A lone tryptophan sat in a loop at this site, just beyond a short helix rich in charged side chains. It belonged to our target, a zinc finger DksA/TraR C4-type domain-containing protein from Actinomycetota.

Here was the target: MGHDDVRPVLESTRDTLVAELAELTAAPRDPMAAVSFGKRVGEGTAQAVERITQVDAARKLDAKLHDVERALAKLDEGTYGVCDSCSESIALERLETIPWAVLCVACASRR

And here was our starting minibinder, 72 residues long: IEELRRRYERQGNQIVLRIFAALRRRAAERGRTLADYEERLLRAFDRYERRGIQDDDAAADFLLAEALRVVQ

Co-folded model of the target and the binder:
């Protein structure tokens, strides 16, 4: 697959992630997330779990967004498809499956 | 194999759909189709599904590795 074909995919993915991250980091949509404190037994615990889950989800989306942005930069540099860690080629099928892959499978598994 | 693809299509699982596309391309390079590998591919997908990998990229890496061993 030519590198020219992947740029629109990465740009679309970036735009989607930006929108999802904005949606998630504006959560709770209830600006009074503290309002849910203490209405019921165990309510504080449930709220704490939900907030941890939202923070974790936002961190994962942010990390993916950084990978997408790095992949776009690599297209401009001429290094797309080369692992940022070990400099070996990233498998074609991996790039087809995960267009934002910036590390080979071995290096990604250590990250 | 087509029925499994339709299931993932209904779920909107883009990563698995891209894996299907990559496997079709690889098979076509060898003058074949995914139907030529059907039973072994279904087993690879079954192993993937039983693993229940939560991280999307890790799940994709696992499935791709299993499926590429089939489509050689």
């Amino acid at each position: 697959m030519g590198h020219d074909d992947v740029r629109p995919v990465l740009e679309s993915t970036r735009d989607t992630l930006v929108a999802e991250l904005a949606e998630l980091t504006a959560a709770p949509r209830d600006p009074m997330a503290a309002v849910s404190f203490g209405k019921r037994v165990g309510e504080g615990t449930a709220q704490a779990v939900e907030r941890i889950t939202q923070v974790d989800a936002a961190r994962k989306l942010d990390a993916k967004l950084h990978d997408v942005e790095r992949a776009l930069a690599k297209l401009d540099e001429g290094t797309y498809g080369v692992c940022d860690s070990c400099s070996e080629s990233i498998a074609l099928e991996r790039l087809e499956t995960i267009p934002w892959a910036v590390l080979c499978v071995a290096c990604a598994s250590r990250r | 194999i087509e029925e499994l693809r339709r299931r993932y299509e209904r779920q909107g699982n883009q990563i698995v759909l891209r894996i299907f596309a990559a496997l079709r391309r690889r098979a076509a390079e060898r003058g074949r189709t995914l139907a030529d590998y059907e039973e072994r591919l279904l087993r690879a997908f079954d192993r993937y599904e039983r693993r229940g990998i939560q991280d999307d990229d890790a799940a994709a890496d696992f499935l791709l590795a299993e499926a590429l061993r089939v489509v050689q």

Every structure and binding effect you will meet was computed, and none was measured in a laboratory. Each trial mutated the best binder so far, which I'll call the baseline.

## Trial 1: positions 39 and 56

Arginine in place of Glu39, with glutamate in place of Asp56, gave a better predicted binder and became the baseline. Position 39, in helix 3, made no lasting contact either way. In helix 4, Glu56 formed a salt bridge to the target's Lys64 that the shorter aspartate had lacked, and the binder's Ile15 settled against that tryptophan, Trp100.

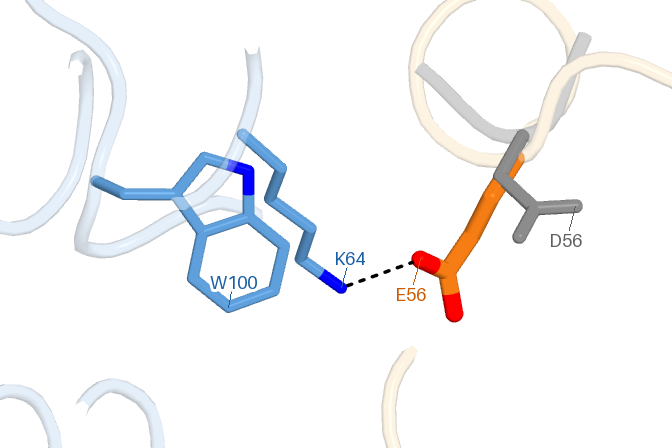
Glutamate (orange) in place of Asp56 (gray), with the target's Lys64 and Trp100 in blue. Throughout, dashed lines are the polar contacts of just the one model drawn; the discussion ignores those that don't recur across predictions.

## Trial 2: position 25

With tyrosine in place of Arg25, predicted affinity declined steeply. From helix 2, the arginine had touched the target's Leu92 and paired with its Glu93 and Glu96. The variant could not be placed reliably, perhaps because a neutral ring could not satisfy those acids.

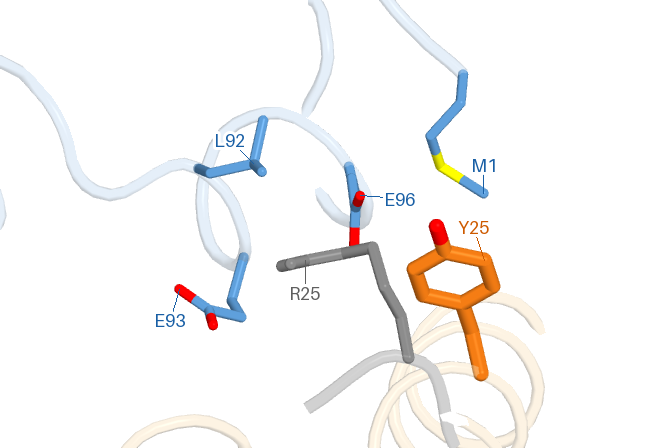
Tyrosine in place of Arg25, with target Leu92, Glu93 and Glu96.

## Trial 3: positions 26 and 68

Leucine in place of Arg26, plus tyrosine in place of Leu68, was expected to bind far more weakly than the baseline. Both original residues had met the target's Glu93, one by charge and one by packing. No dependable complex emerged, and neither mutation could be blamed alone.

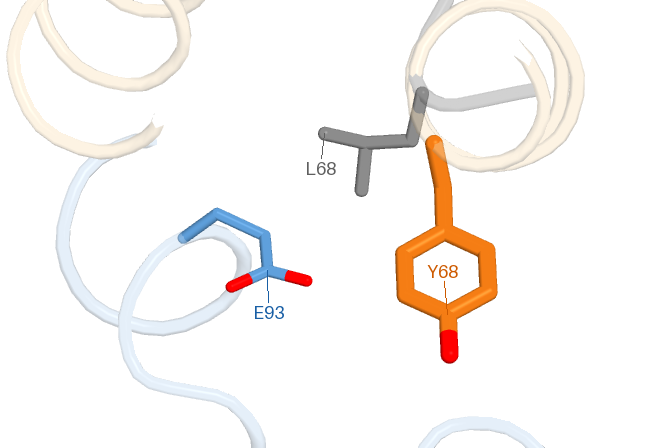
Tyrosine in place of Leu68, with target Glu93.

## Trial 4: positions 15 and 56

For histidine in place of Ile15 and leucine in place of Glu56, the predicted outcome was a large loss of affinity. Ile15 had rested on the target's Trp100 while Glu56 bridged to its Lys64. Disturbing both may explain why the binding mode became uncertain.

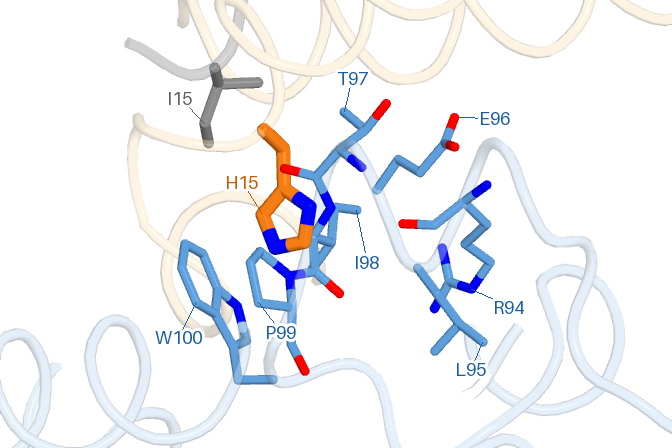
Histidine in place of Ile15, overlaid on the baseline pose, with target Arg94 through Trp100.

## Trial 5: positions 61 and 68

With serine in place of Asp61 and alanine in place of Leu68, the modelled binder held the target much more loosely, in no clear orientation. Asp61 had paired with the target's Arg94 and touched its Val105, while Leu68 lay against its Glu93. The smaller, uncharged replacements probably gave up those interactions.

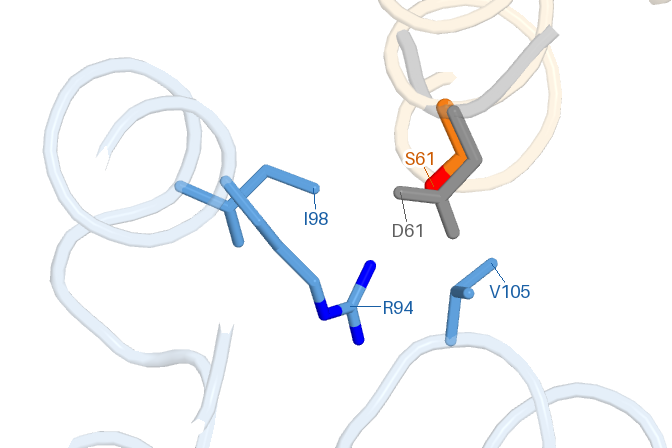
Serine in place of Asp61, overlaid on the baseline pose, with target Arg94, Ile98 and Val105.

## Trial 6: position 19

In silico, tyrosine in place of Ile19 dropped affinity far below the baseline. The isoleucine, in helix 2, had nestled against the target's Thr97. The ring may have been too bulky, though there was no trustworthy structure to check.

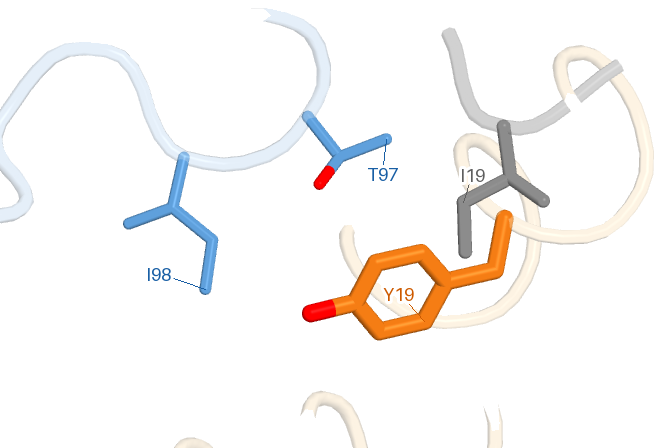
Tyrosine in place of Ile19, with target Thr97 and Ile98.

## Trial 7: position 56

Tryptophan in place of Glu56 made a much worse binder, by prediction. An uncharged indole could not keep the salt bridge to the target's Lys64, which may be why no convincing fit appeared.

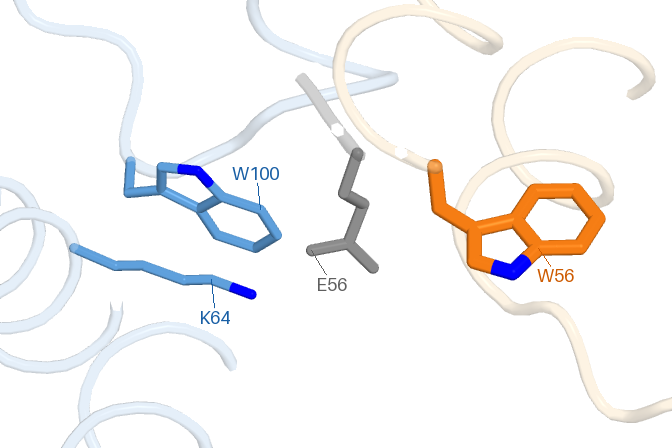
Tryptophan in place of Glu56, overlaid on the baseline pose, with target Lys64 and Trp100.

## Trial 8: position 19

With histidine in place of Ile19, computed affinity fell sharply, and the complex was left unresolved. Two different rings had now fared badly, suggesting that the target's Thr97 preferred a compact aliphatic neighbour.

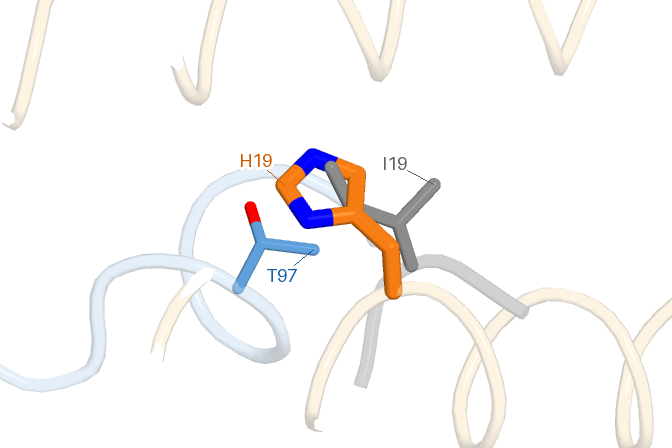
Histidine in place of Ile19, with target Thr97.

## Trial 9: position 60

Tyrosine in place of Ala60 was expected to show much weaker binding than the baseline. Alanine's single methyl, on helix 4, had already reached the target's Ile98. A ring probably had no room there, although the variant's placement was too doubtful to confirm it.

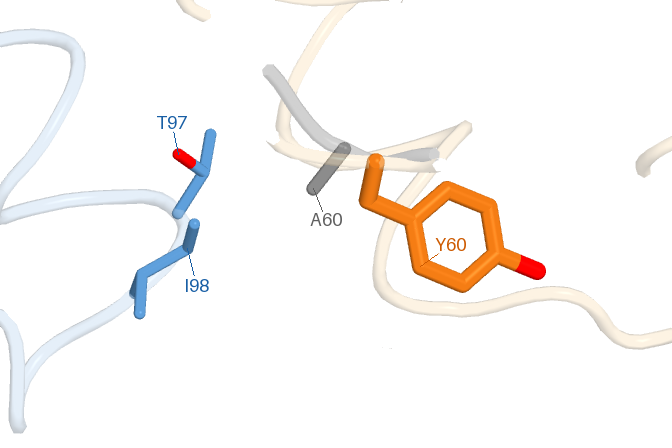
Tyrosine in place of Ala60, with target Thr97 and Ile98.

## Trial 10: positions 18 and 68

For tyrosine in place of Arg18 and lysine in place of Leu68, the prediction was a heavy loss of affinity. The originals had leaned on the target's Thr97 and Glu93, respectively. You might expect lysine to suit a glutamate, but the pair yielded no credible arrangement, and their effects could not be separated.

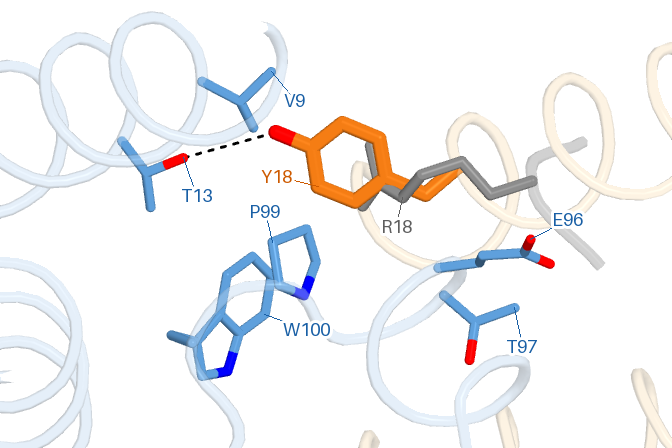
Tyrosine in place of Arg18, with target Glu96, Thr97, Pro99 and Trp100.

## Trial 11: positions 57 and 61

With isoleucine in place of Asp57 and alanine in place of Asp61, the binder was predicted to grip far more loosely. Asp57 had touched the target's Ile98 and hydrogen-bonded to its Trp100, and Asp61 had paired with its Arg94. Hydrocarbon side chains could make neither polar bond, plausibly explaining the ill-defined complex.

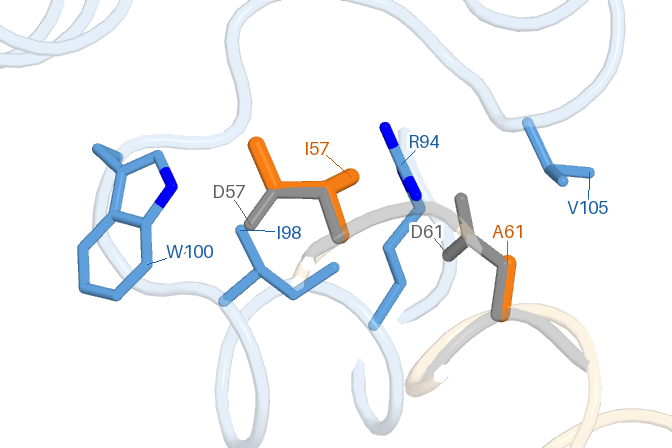
Isoleucine and alanine in place of Asp57 and Asp61, overlaid on the baseline pose, with target Arg94, Ile98, Trp100 and Val105.

## Trial 12: positions 57 and 68

In silico, histidine in place of Asp57 with asparagine in place of Leu68 lowered affinity greatly. Contacts with the target's Ile98, Trp100 and Glu93 were all at stake, and without a reliable structure I can't say which mattered.

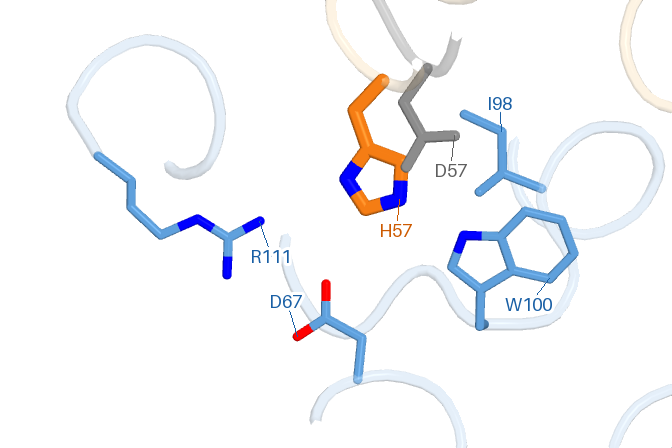
Histidine in place of Asp57, with target Asp67, Ile98 and Trp100.

## Trial 13: position 56

Aspartate in place of Glu56 gave a worse predicted binder. The bridge to the target's Lys64 vanished, as did Ile15's contact with its Trp100, although the binder's Ala22 now met the target's Glu96. Because the binder kept Arg39, this reversal isolated position 56: with charge unchanged, glutamate's extra methylene apparently supplied the necessary reach.

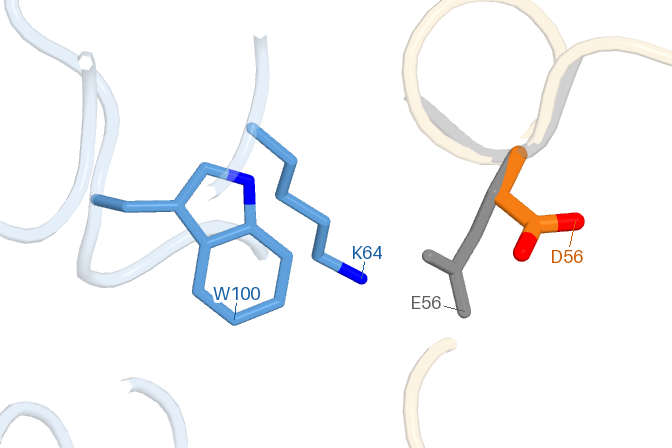
Aspartate in place of Glu56, with target Lys64 and Trp100.

## Trial 14: position 26

With valine in place of Arg26, predicted affinity improved, and this became the baseline. On helix 2, a salt bridge to the target's Glu93 gave way to simple packing against it. Perhaps that bridge had added little, since the binder's Arg25 already paired with the same glutamate.

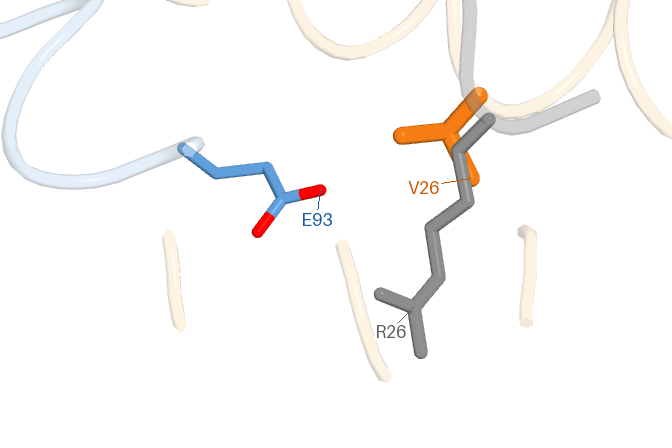
Valine in place of Arg26, with target Glu93.

## Trial 15: position 26

Tyrosine in place of Val26 was expected to bind much more weakly than the new baseline. The ring only grazed the target's Glu93, and the binder's Arg25 lost its bridge to that residue. Tyrosine's broad, rigid shape probably fitted poorly here.

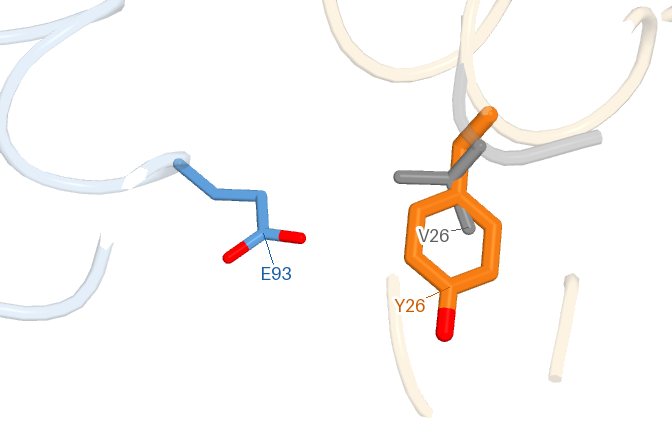
Tyrosine in place of Val26, with target Glu93.

## Trial 16: position 22

For valine in place of Ala22, the predicted outcome was a gain of affinity, so it was carried forward. Alanine had merely brushed the target's Glu96 and Thr97, whereas valine pressed against its Glu93 and Glu96. Filling that space beside helix 2 apparently outweighed two losses: the binder's Arg25 no longer bridged to the target's Glu93, and Val26 no longer rested on it.

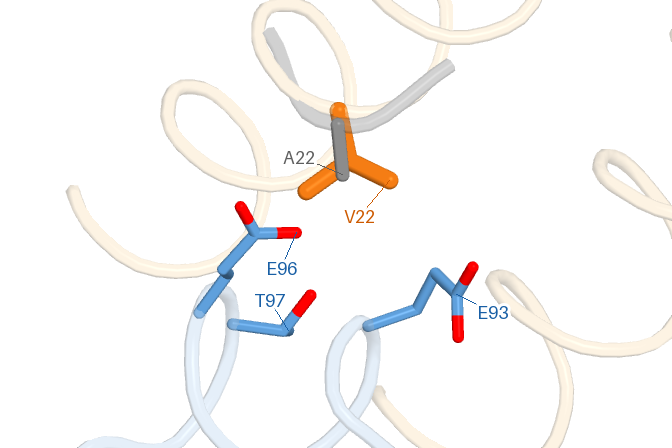
Valine in place of Ala22, with target Glu93, Glu96 and Thr97.

## Trial 17: positions 61 and 64

With asparagine in place of Asp61 and histidine in place of Leu64, modelled binding was far looser, with no settled geometry. One mutation removed the charge facing the target's Arg94, and the other put a polar ring where leucine had met its Glu93. Either could have been responsible.

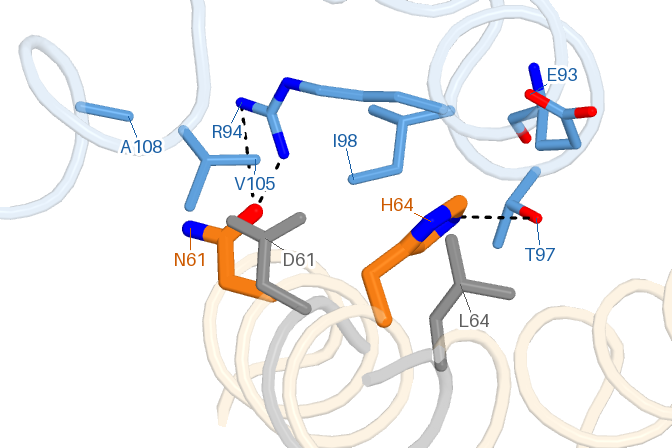
Asparagine and histidine in place of Asp61 and Leu64, with target Glu93, Arg94 and Val105.

## Trial 18: position 57

In silico, tyrosine in place of Asp57 was on par with the baseline, which stayed unchanged. Aspartate had sat near a like charge, the target's Asp67. Tyrosine hydrogen-bonded to that residue, kept the bond to the target's Trp100, and lay against its Ile98 and Trp100. The contacts did not explain why this brought no gain.

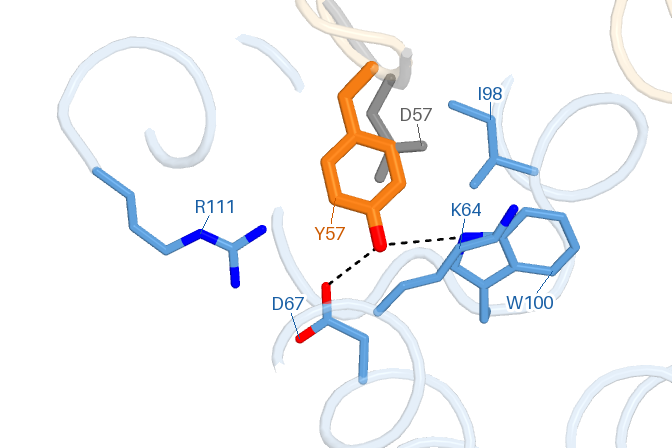
Tyrosine in place of Asp57, with target Asp67, Ile98 and Trp100.

## Trial 19: position 57

Lysine in place of Asp57 made a far worse predicted binder. It formed a salt bridge with the target's Asp67 and still touched its Ile98, but lost the hydrogen bond to its Trp100. Aspartate and tyrosine can accept a bond from the indole NH, while lysine cannot, so that bond seemingly mattered more than matching charges.

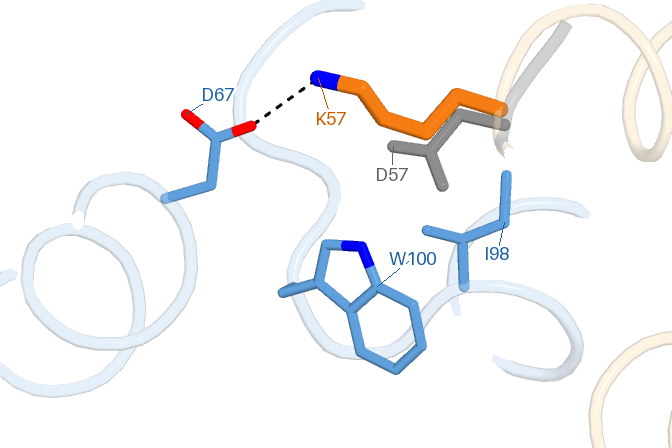
Lysine in place of Asp57, with target Asp67, Ile98 and Trp100.

## What the target wanted

The best design came from trial 16: IEELRRRYERQGNQIVLRIFAVLRRVAAERGRTLADYERRLLRAFDRYERRGIQDEDAAADFLLAEALRVVQ

It carried Val22, Val26, Arg39 and Glu56, though Arg39 was never tested alone. Its interface was modelled with confidence, and it was predicted to bind far better than the start.

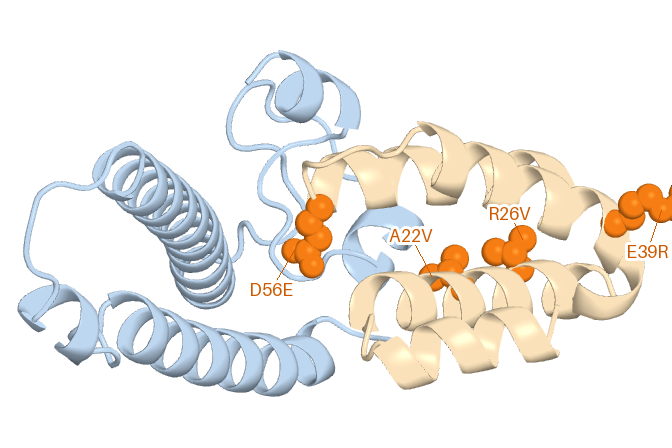
The final complex, with the target pale blue, the binder pale orange and the mutated side chains as orange spheres.

So what should you take away? On the binder's helix 2, the predictions favored aliphatic side chains: Ile15 against the target's Trp100, Ile19 against its Thr97, Val22 against its Glu93 and Glu96, and valine at position 26. Two binder arginines completed that face, with Arg18 bonding to the backbone of the target's Thr97 and Arg25 pairing with its Glu96.

On helix 4, they favored an acid at 56 long enough to reach the target's Lys64, a hydrogen-bond acceptor at 57 for its Trp100, and a small residue at 60 against its Ile98. The binder also kept Asp61 for the target's Arg94, and Leu64 and Leu68 for its Glu93, although those three were only mutated in pairs. The predictions argued against rings at binder positions 19, 25, 26, 56 and 60, and against trading the hydrogen bond to the target's tryptophan for a salt bridge.